A tyrosine on one of the target's helices, able both to hydrogen bond and to offer a flat ring for packing, stands out in an otherwise largely greasy site. The target is a WXG100 family type VII secretion target from Breznakia pachnodae, and the binder is an 85-residue helical minibinder. All structures and binding effects below are computed, and none is measured.

Target: MSNMQANYSDLEATGVKVKSTYGGNAGSFMALVNEINSTLNTAQEAWIGNASEEYQRQWEELMPQFRNAAEILEILGTNIETYAKDLANLEAKHSNK

Starting binder: MSEVEEFKEAYKELGEAAKHPELKEQSREALNAVKDLSVLLIEIILEIIPEPFREKLKEKLDKFFEELAKDVSKGVKKLREAEKS

Co-folded model of the target and the binder:
């Protein structure tokens, strides 16, 4: 593997991490969002009064936006991965000619 | 806040390093979307999350962006090294 091919492989791995480790419904961004959600549920069980319910409603209205952000990260990671593969393929074609 | 700035810089550098016009534009769109949501997450932690939990959650948010920025910056560094060989 050439030094350029190794660097493109490392960029591809970065794309996979953004797609799958950080992004997507199962990535660490959503894990943090879900931990915040669990924290609010635990605090609500301990709370008395209307303030807890109002905070929970605001959080629930924002949840679709957080899931969209995780999807954006997944798409970005996929695009980085594709770009790295395209660069590797282009470099391979240039070297064969 | 400084971790979010590191993340924004790493994504900006990715967009500048990518010579592909479509990926450059997609990187900018992703940066804007993630920036807006980062501000919102910080506001939620400071204003909505109860006091006993704020510090731990803020630390996890900062660490998420720090780690993401570092990984993206490593990828950009590898791309730039390949372009110099």
């Amino acid at each position: 593997m050439s030094n350029m091919q190794a660097n493109y492989s490392d960029l591809e791995a970065t794309g996979v991490k953004v797609k799958s480790t950080y992004g997507g419904n199962a990535g660490s961004f959503m894990a943090l969002v879900n931990e915040i959600n669990s924290t609010l549920n635990t605090a609500q069980e301990a709370w008395i009064g209307n303030a807890s319910e109002e905070y929970q409603r605001q959080w629930e209205e924002l949840m679709p936006q957080f899931r969209n952000a995780a999807e954006i990260l997944e798409i970005l990671g996929t695009n980085i991965e594709t770009y790295a593969k395209d660069l590797a393929n282009l470099e391979a074609k240039h070297s064969n000619k | 806040m400084s971790e979010v700035e590191e993340f924004k810089e790493a994504y900006k550098e990715l967009g500048e390093a990518a010579k592909h016009p479509e990926l450059k534009e997609q990187s900018r769109e992703a940066l804007n979307a993630v920036k807006d949501l980062s501000v919102l997450l910080i506001e939620i932690i400071l204003e909505i999350i109860p006091e006993p939990f704020r510090e731990k959650l803020k630390e996890k948010l900062d660490k998420f962006f720090e780690e993401l920025a570092k990984d993206v910056s490593k990828g950009v560094k590898k791309l730039r090294e390949a372009e110099k060989s």

Every substitution is in the binder, and each mutant is compared with the template, the best design so far.

## Mutant 1: Glu67→Asp + Asp71→Met

On helix 3, Glu67 makes a backbone hydrogen bond with that tyrosine, target Tyr22. Asp71 packs and hydrogen bonds with Tyr22 too, and forms a salt bridge with target Lys17. The predicted effect of the pair on binding is negative. The mutant cannot be placed reliably on the target. Methionine cannot form the salt bridge, but this pair alone does not separate the two substitutions.

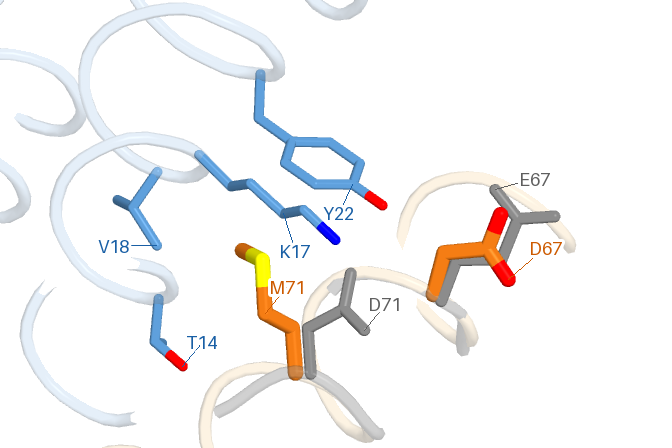
Glu67→Asp + Asp71→Met near target Lys17 and Tyr22, with old side chains gray, new ones orange and target residues blue. Each close-up shows one of several predicted models, with close polar atoms joined by dashes; the discussion ignores those that don't recur across predictions.

## Mutant 2: Ile48→Asn

Ile48, at the end of helix 2, rests against target Tyr55 and Gln58. Predicted affinity stays about the same, so the template is unchanged. Asparagine keeps the Tyr55 contact, suggesting that this spot tolerates some polarity.

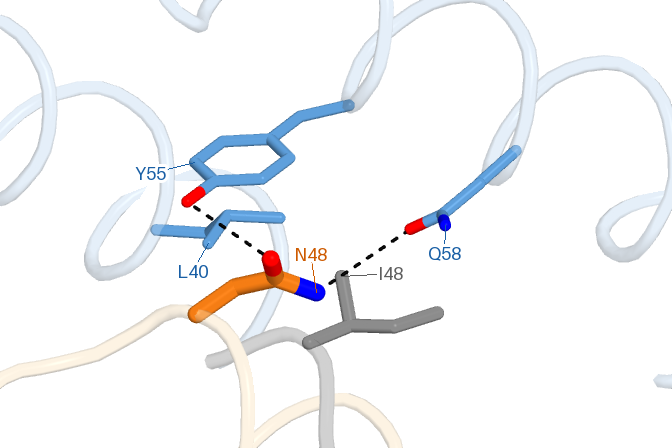
Ile48→Asn beside target Leu40, Tyr55 and Gln58.

## Mutant 3: Glu67→Asp

This time the residue with the backbone hydrogen bond to target Tyr22 changes alone. There is reason to expect stronger binding, and this becomes the template. Asp67 keeps the bond and also packs against Tyr22, perhaps because the shorter side chain sits more snugly. That points to Met71 as the problem in mutant 1.

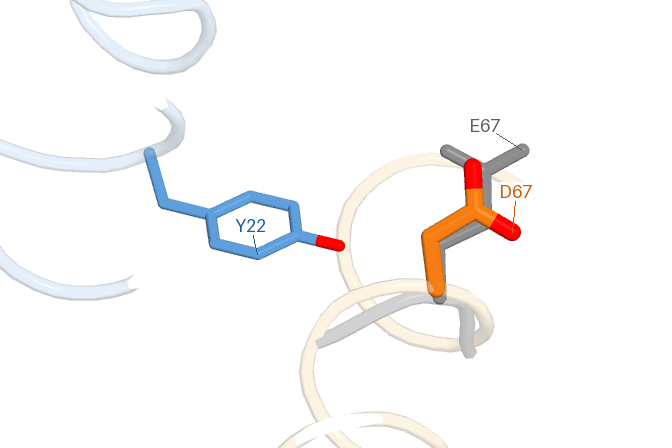
Glu67→Asp next to target Tyr22.

## Mutant 4: Asp67→Pro

Asp67 now both bonds to and leans on target Tyr22. Per the model, binding moves sharply downward. No reliable bound arrangement emerges. Proline lacks a backbone NH and probably distorts helix 3 just where it meets the tyrosine.

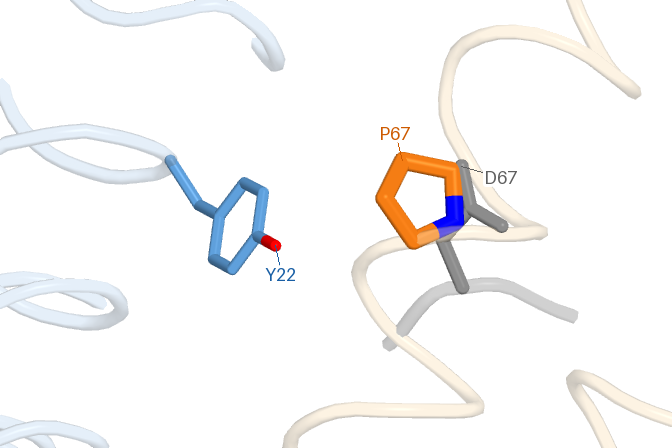
Asp67→Pro next to target Tyr22.

## Mutant 5: His20→Pro

His20 begins helix 2 and lies against target Tyr83. The computed effect on binding is positive, and Pro20 joins the template. Proline retains the Tyr83 contact. Unlike position 67, this is a helix's first turn, where proline fits well and may steady the backbone.

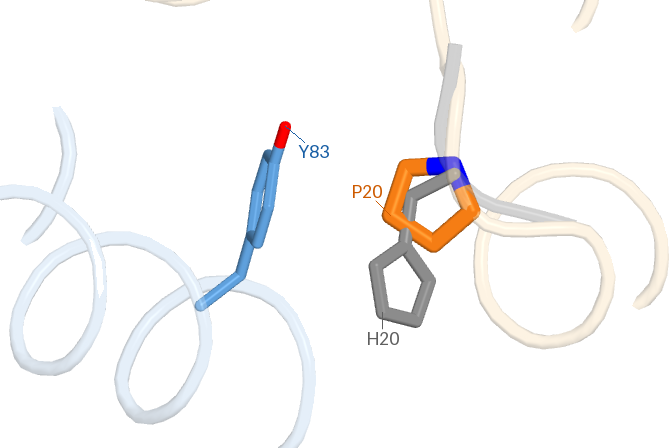
His20→Pro against target Tyr83.

## Mutant 6: Val34→Gly + Leu79→Phe

Val34 on helix 2 contacts target Leu73, and Leu79 on helix 3 contacts target Leu11 and Tyr83. Predicted affinity goes down steeply. Gly34 has no lasting contact, while Phe79 keeps Leu11 and trades Tyr83 for Tyr8 and Leu87. Binder Leu37 and Leu41 also lose packing. A cavity and a weakened helix at the glycine are plausible causes, but the bulkier phenylalanine could contribute.

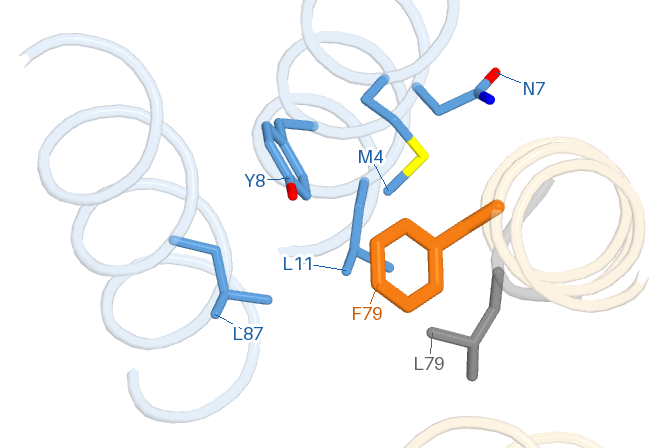
Leu79→Phe near target Tyr8, Leu11 and Leu87, with the old binder laid onto the new pose.

## Mutant 7: Ile48→Val + Glu81→Ser

In the current template, Ile48 contacts target Leu40 and Tyr55, while Glu81 on helix 3 just grazes target Asn7. Binding is expected to be much weaker. Val48 no longer reaches Leu40, and Ser81 still only brushes Asn7. Since asparagine was tolerated at 48 with only Tyr55 contact, lost reach is an incomplete explanation. Serine's poorer fit to a helix may also matter.

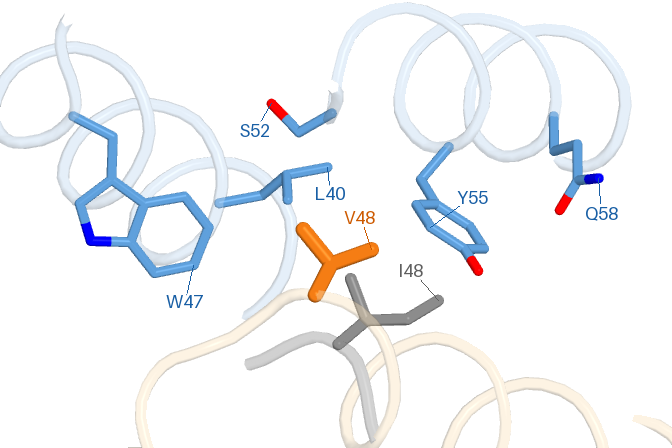
Ile48→Val near target Leu40, Tyr55 and Gln58.

## Mutant 8: Asp36→Ser

Asp36 on helix 2 has no persistent contact with the target. Modelled binding moves far downward. Serine makes no such contact either, so the interface does not explain the drop.

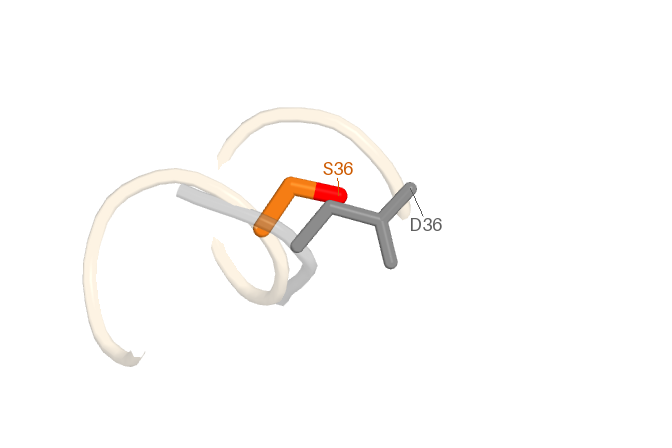
Asp36→Ser, with no target residue close enough to draw.

## Mutant 9: Ser2→Thr

Ser2 lies in the binder's N-terminal loop, clear of the target. The predicted effect on binding is strongly negative. Threonine also stays clear, and the scattered packing changes elsewhere offer no convincing cause.

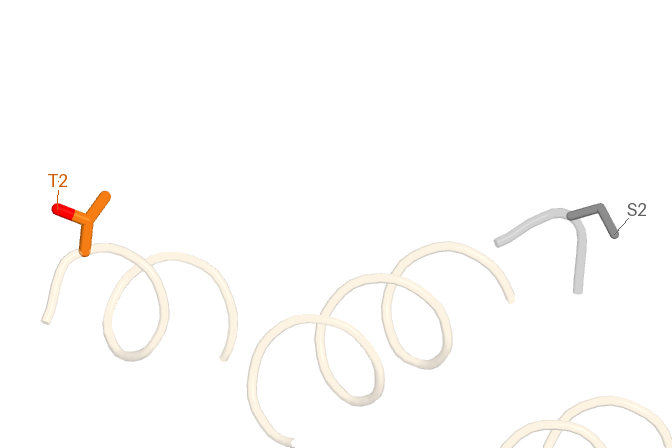
Ser2→Thr, with the old binder laid onto the new pose and no target residue close enough to draw.

## Mutant 10: Asp71→Glu + Glu83→Val

Asp71 ties together target Lys17 and Tyr22, and Glu83, late in helix 3, hydrogen bonds to target Tyr83. Predicted affinity falls a long way. Glu71 keeps the salt bridge and reaches target Thr14, but its hydrogen bond to Tyr22 is gone, as is the one from binder Asp67. Val83 loses hold of the target. The longer acid may upset the arrangement around Tyr22, though either substitution could be responsible.

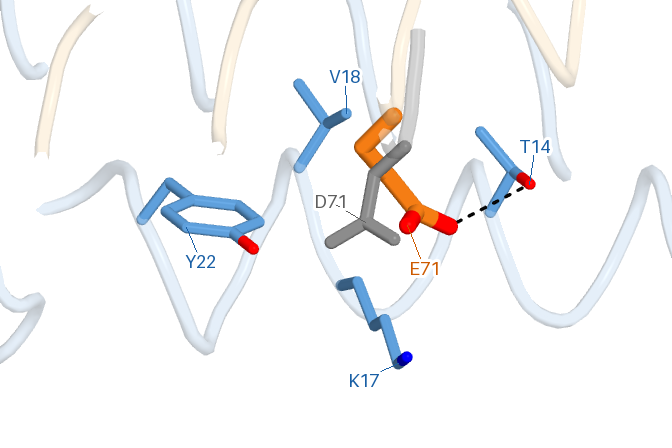
Asp71→Glu among target Thr14, Lys17, Val18 and Tyr22.

## Mutant 11: Leu37→Tyr

Leu37, midway along helix 2, sits against target Gln65 and Phe66. There is reason to expect much weaker binding. Tyrosine keeps both contacts and adds target Ala69, so touching more is not enough. The ring may be too bulky for this gap between helices.

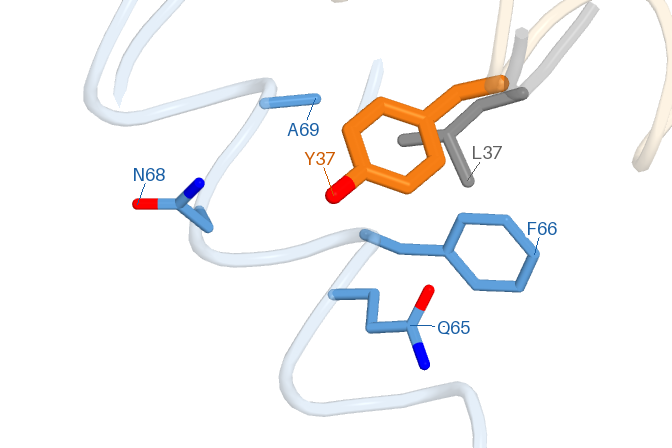
Leu37→Tyr beside target Gln65, Phe66 and Ala69.

## Mutant 12: Lys19→Pro

Lys19, in the loop before helix 2, only skims target Tyr83. Per the model, binding moves sharply downward. Pro19 settles against Tyr83, but the binder shifts and Pro20 loses its own contact with that ring. Consecutive prolines probably constrain the turn too much.

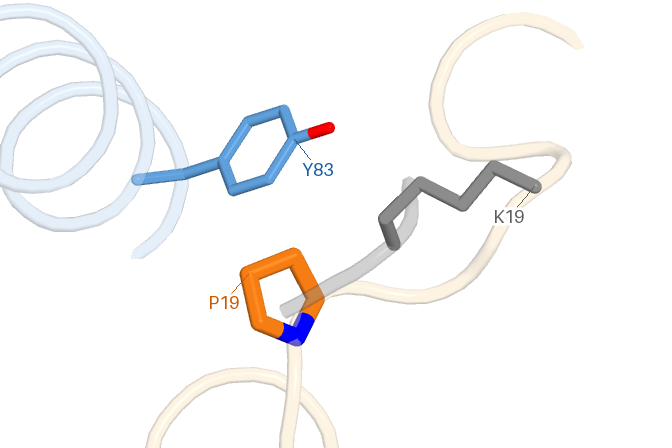
Lys19→Pro near target Tyr83, with the old binder laid onto the new pose.

## Mutant 13: Leu37→Ala + Ile48→Tyr

Leu37 contacts target Gln65 and Phe66, and Ile48 contacts target Leu40 and Tyr55. The computed effect on binding is positive, and both substitutions enter the template. Ala37 touches target Phe29 and Phe66, and binder Val34 now reaches Phe29 as well. Tyr48 keeps the isoleucine's packing and adds a hydrogen bond to target Gln58. Less bulk at 37 may let helix 2 seat closer while tyrosine suits the partly polar edge, but neither substitution is tested alone.

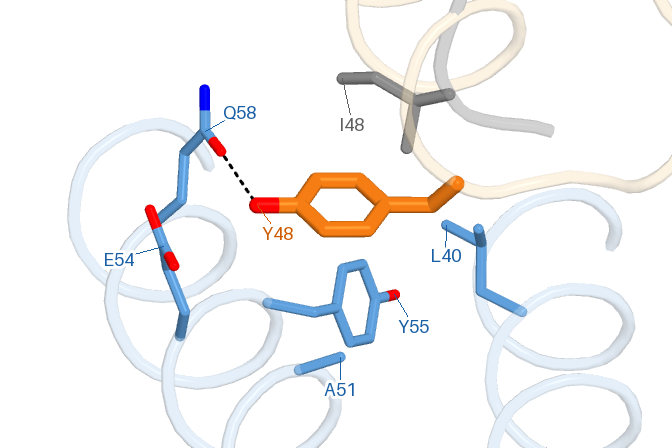
Ile48→Tyr beside target Leu40, Tyr55 and Gln58.

## Mutant 14: Gly75→Ala

Gly75 on helix 3 makes only glancing contact with target Leu11 and Thr14. Predicted affinity goes up, and Ala75 is carried forward. Alanine also brushes target Ile80, though all its contacts remain light. The methyl group probably stabilizes the helix and may fill a small gap.

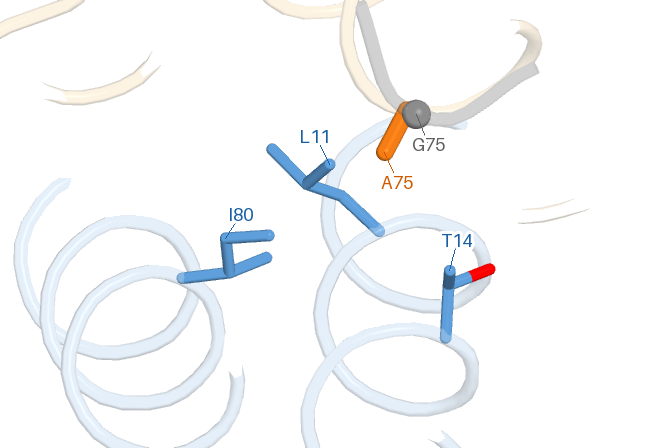
Gly75→Ala near target Leu11, Thr14 and Ile80.

## Mutant 15: Val76→Ala + Glu83→Leu

Neither of these helix 3 residues holds a steady target contact in the current template. Binding is expected to be weaker. Ala76 stays off the target and Leu83 merely grazes target Tyr8. Elsewhere, helix 1 gains some packing, while binder Ser27 and Val34 lose their contacts with target Leu76 and Phe29, respectively. The contacts do not single out either substitution.

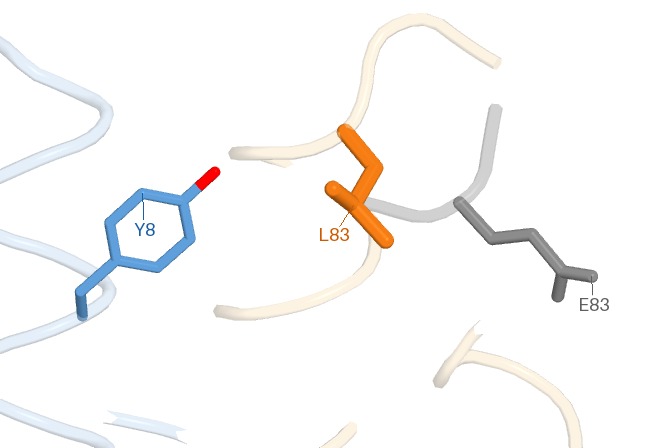
Glu83→Leu near target Tyr8, with the old binder laid onto the new pose.

## Mutant 16: Gln26→Thr

Gln26 on helix 2 hydrogen bonds to target Asn79. Modelled binding moves far downward. Threonine keeps that bond and adds packing on target Ile75 and Leu76, while neighboring binder Ser27 loses Leu76. The contacts hardly explain so large a drop, though a β-branched side chain may strain the helix.

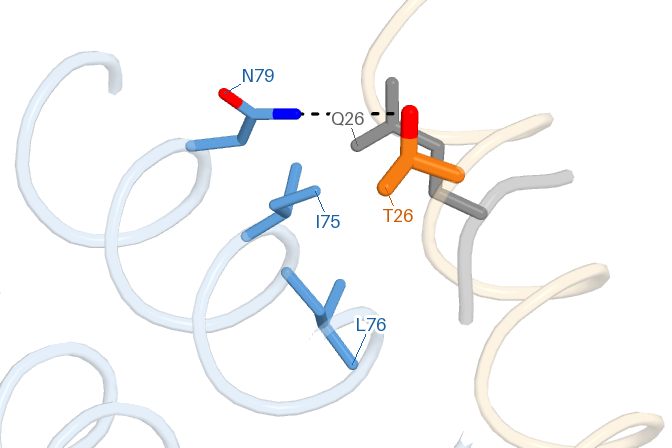
Gln26→Thr beside target Ile75, Leu76 and Asn79.

## What this target wants

The best design is mutant 14, carrying His20→Pro + Leu37→Ala + Ile48→Tyr + Glu67→Asp + Gly75→Ala. It is predicted to bind far better than the start, with a confidently modelled interface.

Final binder: MSEVEEFKEAYKELGEAAKPPELKEQSREALNAVKDASVLLIEIILEYIPEPFREKLKEKLDKFFEDLAKDVSKAVKKLREAEKS

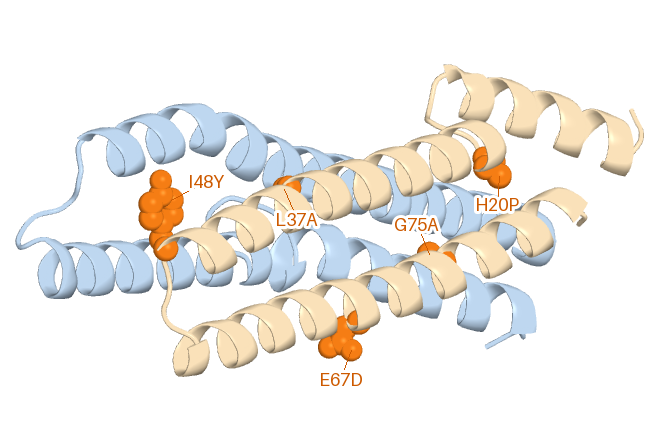
The final complex, target pale blue and binder pale orange, with side chains that differ from the start as orange spheres.

The predictions favor a hydrophobic core with carefully sized side chains. On helix 2, binder Val34, Leu40, Leu41 and Ile44 cover a strip that includes target Phe29, Trp59, Phe66 and Leu73. On helix 3, Leu57, Leu61, Phe64 and Leu68 run from target Ile36 to Tyr22. Most of these are never varied, so their roles rest on the modelled contacts. Small Ala37 together with aromatic, hydrogen-bonding Tyr48 is favored, as are alanine at 75 and proline at 20, against target Tyr83.

Around target Tyr22 and Lys17, the predictions favor short acids at binder positions 67 and 71. Gln26 is best kept opposite target Asn79, and binder Lys60 and Lys78 supply salt bridges to target Glu35 and Asp10.

They disfavor proline at 19 or 67, tyrosine at 37 and threonine at 26, and both mutants that replace Asp71 fare worse. Extra contacts do not guarantee better predicted binding, and even positions off the interface, such as Ser2 and Asp36, can be costly to change.